# Edits to a minibinder against an EthD domain-containing protein

The target is an EthD domain-containing protein from Pleosporineae.

Target sequence: MPISILAFYTRDPDLTPEEFQTYMDDTHMPLIKEVFGPQAPVSCTLRYPVRVKSGAGDRLGAPTSTQKRADPDAPVVLVGEPSDLEWDAMSELTFRDELHVQQCLSILNSPDGQRLRDDEERFTVPEKLRVVLMGNMGTTMQA

Starting minibinder: RSREERRRSYRDKYQLIEFRVQAYFFQKRLEEREDSDDDDDDDVLEELVAEFSAYLQRFRDSLDPDSFRSAERTFEDFLASVRR

The two are predicted to dock like this:
Amino acid sequence: MPISILAFYTRDPDLTPEEFQTYMDDTHMPLIKEVFGPQAPVSCTLRYPVRVKSGAGDRLGAPTSTQKRADPDAPVVLVGEPSDLEWDAMSELTFRDELHVQQCLSILNSPDGQRLRDDEERFTVPEKLRVVLMGNMGTTMQA
Amino acid sequence: RSREERRRSYRDKYQLIEFRVQAYFFQKRLEEREDSDDDDDDDVLEELVAEFSAYLQRFRDSLDPDSFRSAERTFEDFLASVRR
């Protein structure tokens, strides 16, 4: 039975969202593929929140805001506040079965996996990493 | 915080992820046995408990004491489920 795990990463505050995404896509993801080799997850998808470079008035529908110091890097949050979103990238990792998950976690905790942990420190805030084991997919409405 | 302390803390986080994922798999195996009519359930459950206990001990030296105590409580909750 396939297993899905979500990982939520927070960018290093010294990086812009663009720099963070570029590093993740161009440096970190290839390293993951190299370290896991044949045991790489069946799939790994990355999603990044939308951000508006202007920054001014990023609160959708906010009338007459005096927020002249609006963060140009704030995510577009449709319900809630931008500060409610404490992460900058979400990854969904899919594995063949329990054994595949354990093989990958064993690699992560091996000396070879130290390369990945060290690289994460270069562009993320490790203390804010969140990893969630997902349940089985439910029945979905057909669109 | 020193760089060495941060690396150690980060390593412990990944160790706990590995432990917690495996603890979930042990719990699933227990739930699958509760649906079985197999006559040797007690022997299988004893082996399952021993397996989980041995797995927990792999982390004794790699986790800080507070993190290891958290793992111990997870195992104790599993034991309570078995004895129910």

All structures and binding outcomes described here are computational predictions, not measurements.

## Y10I and T74I

Binder Tyr10, in the first helix, lies against target Arg117, Glu120, Glu121, Pro126 and Leu129 and hydrogen-bonds to Glu120. Thr74, in the third helix, has no stable target contact. The variant is predicted to bind much better and becomes the template.

Ile10 keeps only Arg117, Glu121 and Pro126, while binder Arg6 gains a salt bridge to target Glu127. Ile74 stays off the interface. A compact hydrophobic residue may suit the proline and the neighboring aliphatic side-chain segments, although this variant does not separate the edits.

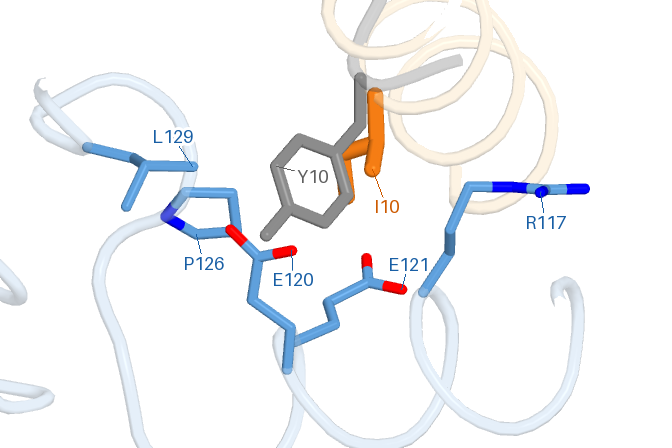
Y10I, with the old side chain gray, the new one orange, and target Arg117, Glu120, Glu121, Pro126 and Leu129 blue. The close-ups each come from a single predicted structure, whose polar contacts are dashed; a bond that most other predictions lack is treated as absent in the text.

## R7M, I10V, Q22E and F25I

Binder Arg7 pairs with target Asp118, Ile10 contacts Arg117, Glu121 and Pro126, Gln22 hydrogen-bonds to Gln102, and Phe25 rests on Ile3, Glu98 and Gln102. The calculation strongly disfavors the variant.

No reliable binding mode emerges. Removing a charge pair, shrinking two hydrophobic residues and adding an acid near target Glu98 could all contribute.

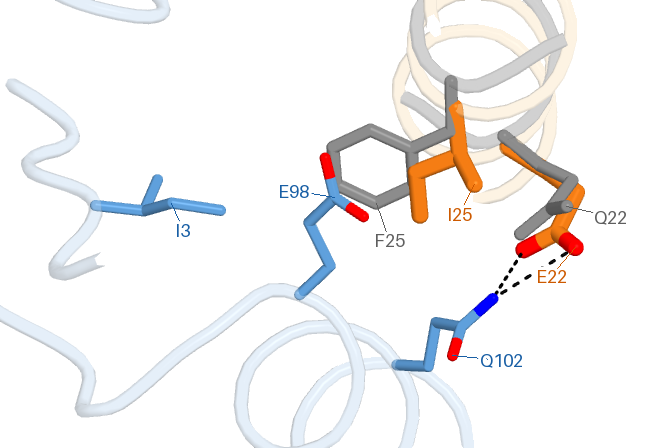
F25I and Q22E beside target Ile3, Glu98 and Gln102.

## R1H and E18N

Binder Arg1 forms a terminal salt bridge with target Glu127. Glu18, in the first helix, lies against target Leu105 and hydrogen-bonds to Asn109. This variant is predicted to bind much worse.

Its position on the target is uncertain. Mostly uncharged histidine would replace the salt bridge poorly, and the shorter asparagine may fail to span Leu105 and Asn109.

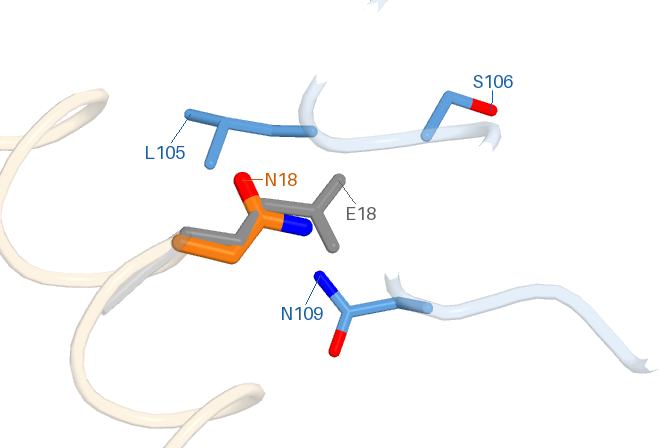
E18N near target Leu105, Ser106 and Asn109.

## R6W, R7D, K13I and Q15R

Binder Arg6 pairs with target Glu121 and Glu127, and Arg7 with Asp118. Lys13 hydrogen-bonds to the target backbone at Pro126, while Gln15 grazes Asn109. The combination is strongly disfavored by the calculation.

The binder cannot be placed with confidence. A plausible cause is the removal of three positive charges from an acidic region, with Asp7 likely to repel target Asp118.

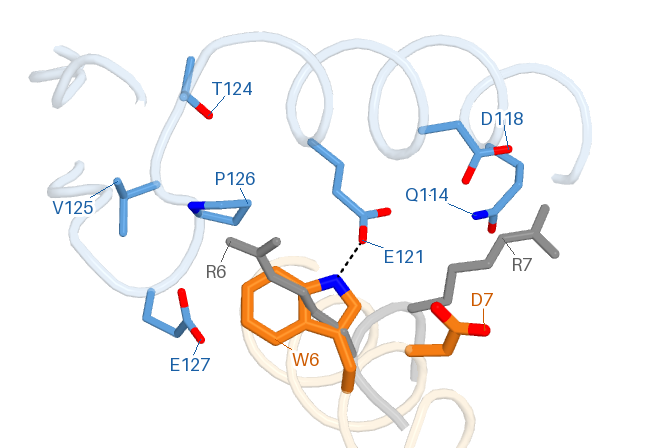
R6W and R7D near target Asp118, Glu121, Pro126 and Glu127.

## Y14F and F25Y

Binder Tyr14 sits among target Leu108, Arg117, Glu120 and Leu129, hydrogen-bonding to Glu120 and, through a backbone interaction, to Asn109. Phe25 contacts target Ile3, Glu98 and Gln102. The variant is predicted to bind worse.

Phe14 loses Glu120, and Tyr25 retains only Glu98. The hydroxyl thus seems useful at position 14, where it has an acceptor, and may be unwelcome near the nonpolar Ile3. Either edit could account for the decline.

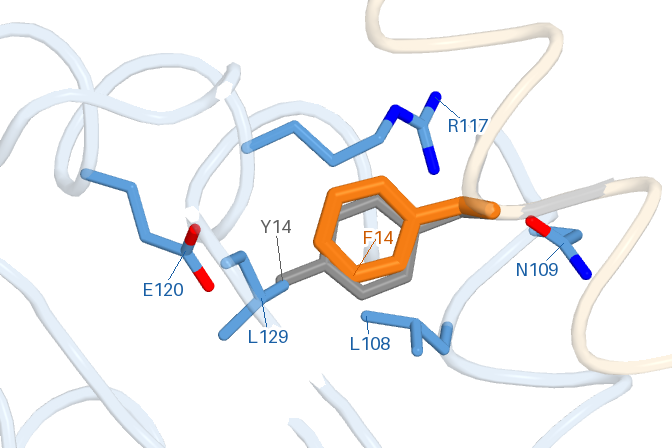
Y14F among target Leu108, Asn109, Arg117, Glu120 and Leu129.

## R6Q and K13R

In the template, binder Arg6 bridges target Glu121 and Glu127, and Lys13 donates a hydrogen bond to the Pro126 backbone. The calculation disfavors this pair of edits.

Arg13 preserves that bond and adds contact with Glu127, whereas Gln6 only brushes Glu127. The lost charge at position 6 is the likelier cause.

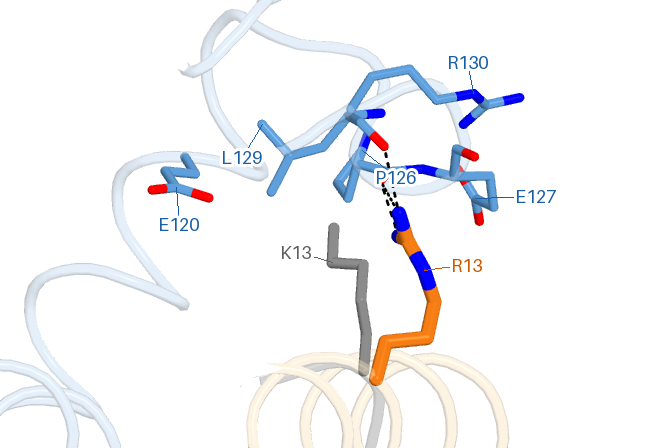
K13R beside target Pro126, Glu127, Leu129 and Arg130.

## I17Y and V21I

Binder Ile17 touches Val131 on a target strand, and Val21 touches Leu105 on a target helix. With both enlarged, the design is predicted to bind worse.

Tyr17 adds Leu105 and Ile21 adds Val101. Target Gln102 gains packing from binder Gln22 but loses it from Phe25. The added contacts do not explain the result, though the extra bulk may seat the helix less well.

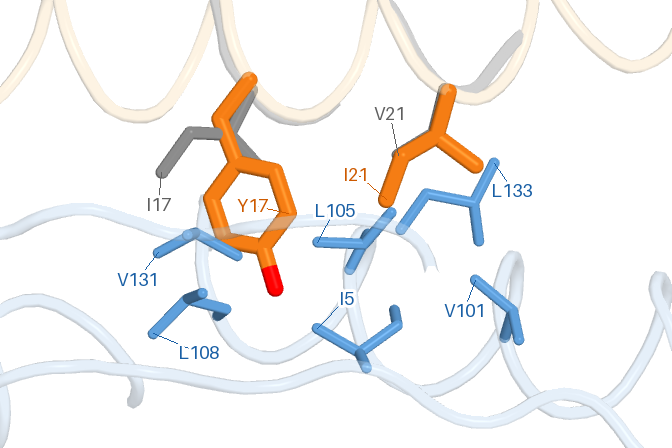
I17Y and V21I facing target Val101, Leu105, Leu108 and Val131.

## Q15L and I17L

Binder Gln15 makes marginal contact with target Asn109, and Ile17 contacts only Val131. The variant is favored by the calculation, and both edits enter the template.

Leu15 settles against Asn109, and Leu17 spans Leu105 and Val131. Binder Arg6 and Gln22 gain packing with target Glu127 and Gln102, respectively, while Ile10 loses Arg117. Leucine may reach both hydrophobic partners without the bulk of tyrosine, and its high helix propensity could help at either position.

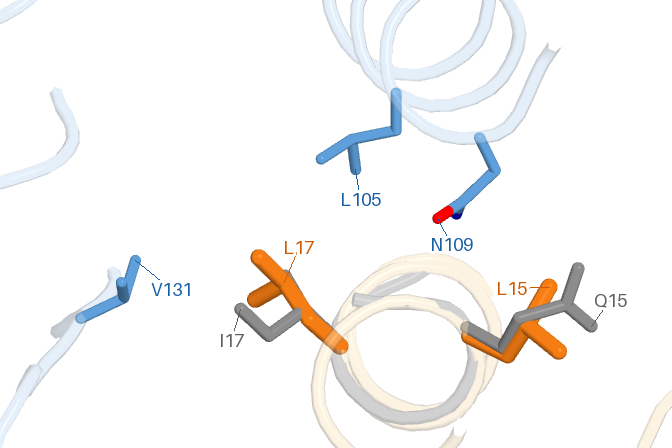
I17L and Q15L with target Leu105, Asn109 and Val131.

## R6M, I10R, Q22N and F25R

Binder Arg6 pairs with target Glu121 and Glu127, Ile10 rests on Pro126, Gln22 contacts and hydrogen-bonds to Gln102, and Phe25 covers Ile3 and Glu98. Together, the edits give a design predicted to bind much worse.

Arg10 and Arg25 form salt bridges to Glu121 and Glu98. However, Met6 scarcely reaches Glu121, Asn22 keeps only its hydrogen bond, Ile3 contact disappears, and binder Lys28 loses its pairing with Glu98. The new charge pairs apparently cannot offset these losses.

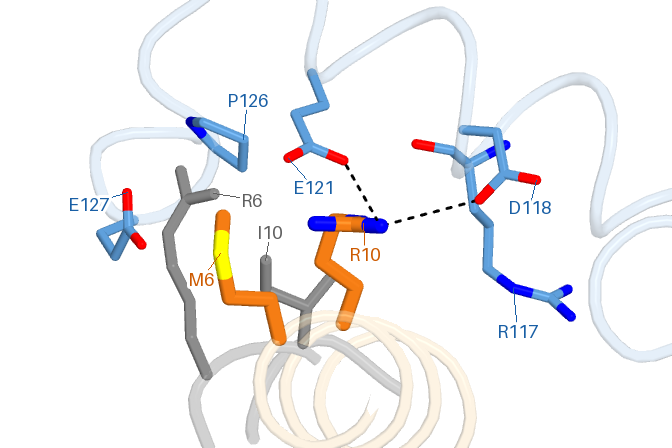
I10R and R6M near target Arg117, Asp118, Glu121, Pro126 and Glu127.

## L16M and R84Q

Neither binder Leu16, in the first helix, nor the terminal Arg84 contacts the target consistently. The variant is predicted to bind about as well as the template, which is retained.

Both new residues also stay clear of the target, which probably explains the tolerance. Binder Arg6 loses packing against target Glu127 at no evident cost.

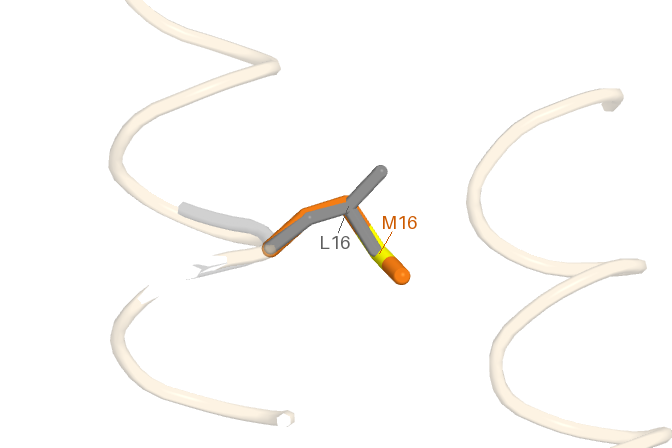
L16M, with no target residue close enough to be drawn.

## I10Y and L17I

These edits restore two starting residues, replacing binder Ile10 on target Pro126 and Leu17 on Leu105 and Val131. The calculation disfavors the reversion.

Tyr10 makes broader contact, including a hydrogen bond to Glu120, but binder Arg6 loses both salt bridges and Ile17 no longer reaches Leu105. The large ring may hinder Arg6 from engaging the glutamates, consistent with the first variant.

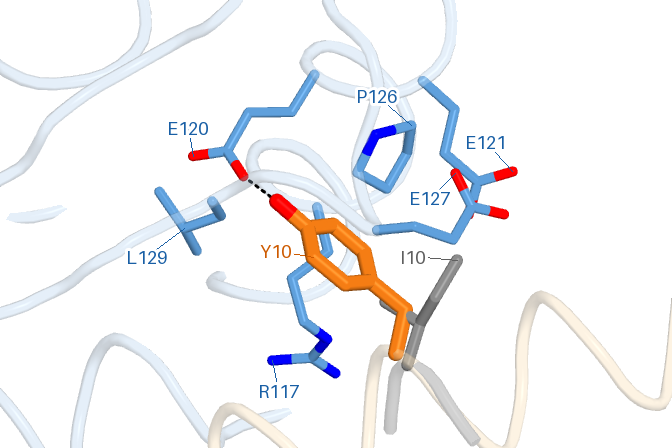
I10Y among target Arg117, Glu120, Glu121, Pro126, Glu127 and Leu129.

## I10Y, L15Q, D35A and Y55F

Binder Ile10 contacts target Pro126, and Leu15 contacts Asn109. Asp35 has no persistent target partner, and Tyr55, in the second helix, skims Gln102. This variant is predicted to bind much worse.

Tyr10 now contacts Glu121, Pro126 and Glu127 and hydrogen-bonds to the last, while binder Arg6 loses Glu121. Gln15 hardly meets Asn109, Ala35 and Phe55 lie off the interface, and Phe25 gains target Val101. Tyrosine again seems to compete with Arg6, but the contacts do not explain the size of the drop.

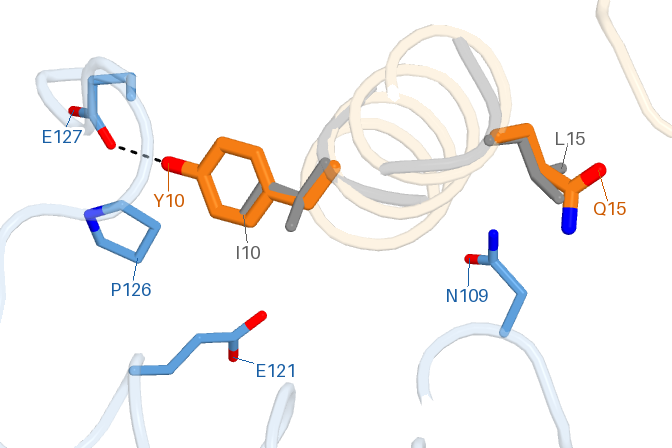
I10Y and L15Q with target Asn109, Glu121, Pro126 and Glu127.

## E18R and F25R

Binder Glu18 contacts target Leu105 and hydrogen-bonds to Asn109, while Phe25 lies over Ile3 and Glu98. The double arginine variant is strongly disfavored by the calculation.

No dependable arrangement of the complex is found. Arginine cannot accept a side-chain hydrogen bond as glutamate does, and it probably covers Ile3 less well than a phenyl ring.

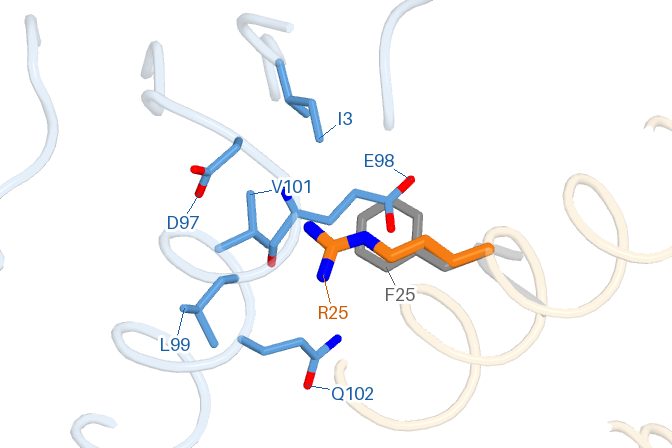
F25R, with the variant laid onto the earlier design's pose, near target Ile3, Glu98, Val101 and Gln102.

## R6Y, L15K, V21T and F25I

Binder Arg6 bridges target Glu121 and Glu127, Leu15 meets Asn109, Val21 meets Leu105, and Phe25 meets Ile3 and Glu98. The resulting design is predicted to bind much worse.

Tyr6 offers a hydrogen bond to Glu127 in place of the salt bridges, although binder Arg7 picks up Glu121. Lys15 and Thr21 keep their partners, but Ile25 loses Ile3. Lost charge, reduced hydrophobic cover and a hydroxyl beside Leu105 may all contribute.

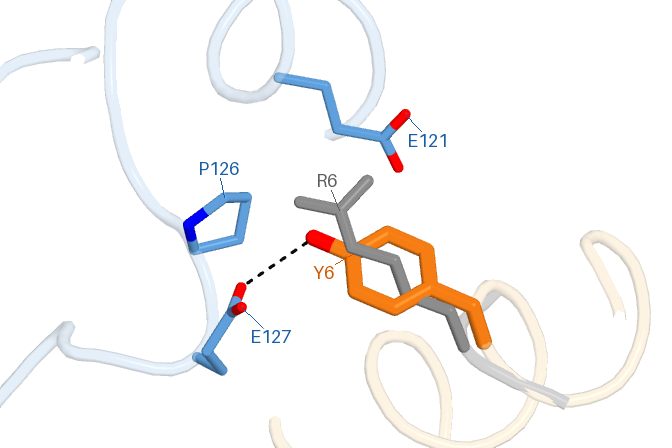
R6Y beside target Glu121, Pro126 and Glu127.

## L15K and L17V

Binder Leu15 rests against target Asn109, and Leu17 against Leu105 and Val131. The calculation disfavors the variant.

Lys15 still reaches Asn109, but Val17 loses Val131 and only grazes Leu105. Binder Arg6 also loses packing with target Glu127. Valine is probably too short to fill the space between the target's helix and strand.

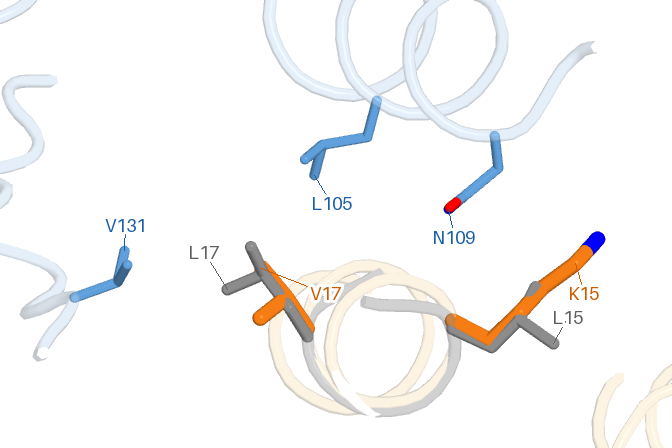
L17V and L15K with target Leu105, Asn109 and Val131.

## R6E and L17Y

Binder Arg6 is paired with target Glu121 and Glu127, and Leu17 lies between Leu105 and Val131. The variant is predicted to bind much worse.

Glu6 puts a negative charge next to Glu127, which probably turns attraction into repulsion. Tyr17 adds target Leu108, while binder Gln22 loses packing with Gln102. As before, the wider reach of tyrosine does not come with a better prediction.

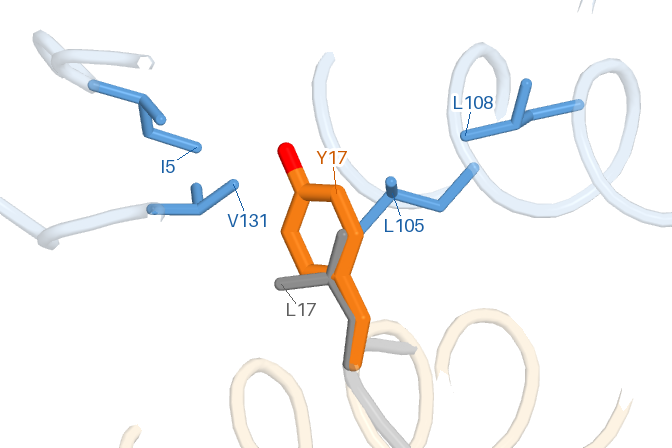
L17Y near target Ile5, Leu105, Leu108 and Val131.

## Y14W and L15Y

Binder Tyr14 contacts target Leu108, Arg117 and Leu129, with a hydrogen bond to Glu120 and a backbone one to Asn109. Leu15 also lies against Asn109. These larger side chains are disfavored by the calculation.

Trp14 keeps the packing and backbone bond but touches Glu120 without hydrogen-bonding to it. Tyr15 stays on Asn109, and binder Arg6 loses target Glu121. Since Phe14 also lacks the Glu120 bond, both results suggest a role for the Tyr14 hydroxyl.

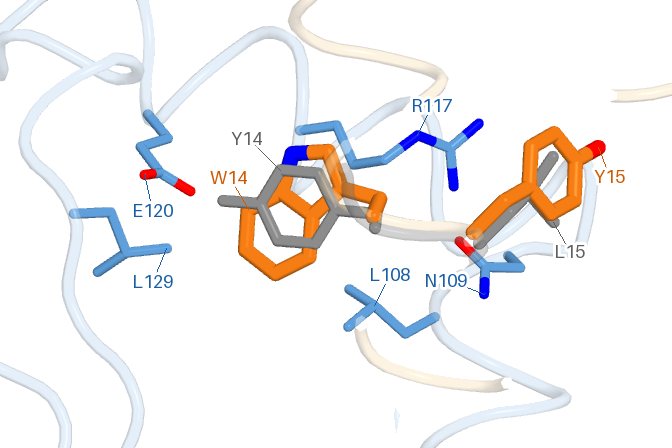
Y14W and L15Y among target Leu108, Asn109, Arg117, Glu120 and Leu129.

## R11A, L16M, Y24V and F26R

Of these first-helix binder residues, only Tyr24 has a stable target contact, with Leu133 on a strand. The variant is predicted to bind better and becomes the template.

Val24 keeps Leu133, Ala11 lightly touches target Asn109 and Arg117, and Met16 and Arg26 stay off the interface. Binder Ile10 regains Arg117, Glu18 adds a hydrogen bond to Gln102, and Phe25 gains Val101. Arg6 loses packing with Glu127, and Lys28 its salt bridge to Glu98. Smaller residues at 11 and 24 may let the helix settle more closely, but no edit is isolated.

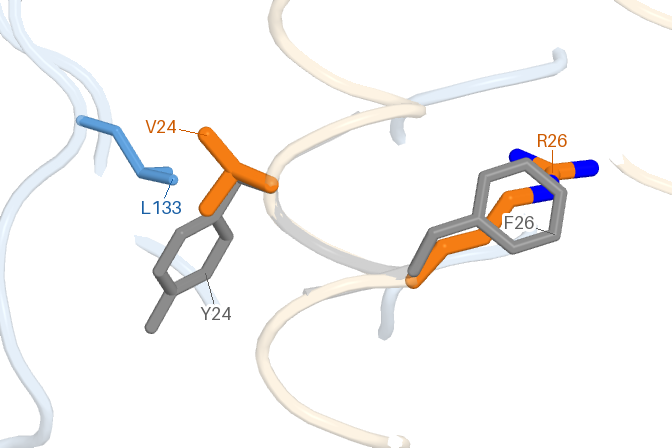
Y24V and F26R with target Leu133.

## Final design

The last template is the best design overall and is predicted to bind much better than the start, with a confidently modelled interface. It carries Y10I, R11A, Q15L, L16M, I17L, Y24V, F26R and T74I.

Final sequence: RSREERRRSIADKYLMLEFRVQAVFRQKRLEEREDSDDDDDDDVLEELVAEFSAYLQRFRDSLDPDSFRSAERIFEDFLASVRR

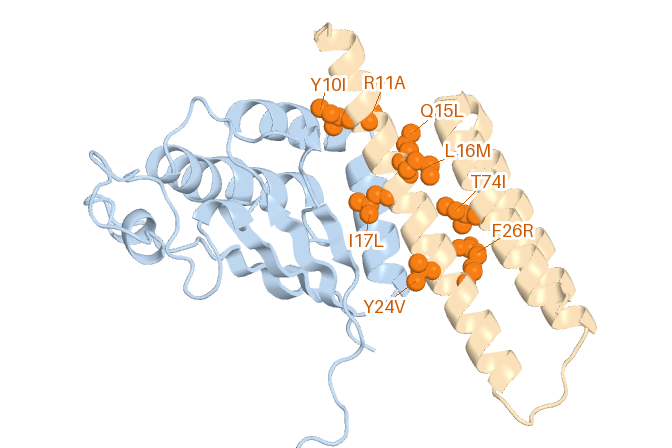
The whole final complex, with the target pale blue, the binder pale orange and the side chains that differ from the start as orange spheres.

## What the predictions favor against this target

The binder's first helix carries the interface, and the preferences along it are inferred from combined edits. At its N-terminal end, the predictions favor arginines at 1, 6 and 7, facing the acidic patch of target Asp118, Glu121 and Glu127. Compact Ile10 suits target Pro126, whose backbone accepts a hydrogen bond from Lys13.

In the middle, they favor Tyr14, which covers target Leu108 and Leu129 while bonding to Glu120, and Glu18, which bonds to Gln102 and Asn109. Medium-sized aliphatic residues complete the packing: binder Leu15 on target Asn109, Leu17 on Leu105 and Val131, Val21 on Leu105, and Val24 on Leu133. Farther along, binder Gln22 bonds to target Gln102, Phe25 covers Ile3, Glu98 and Val101, and Arg29 pairs with Glu98.

The predictions argue against neutral or acidic residues at binder positions 6 and 7, tyrosine at 10 or 17, and valine at 17. Every variant replacing Tyr14, Glu18 or Phe25 is also disfavored. Added contacts alone are a poor guide, since larger side chains often touch more of this target in designs predicted to bind worse.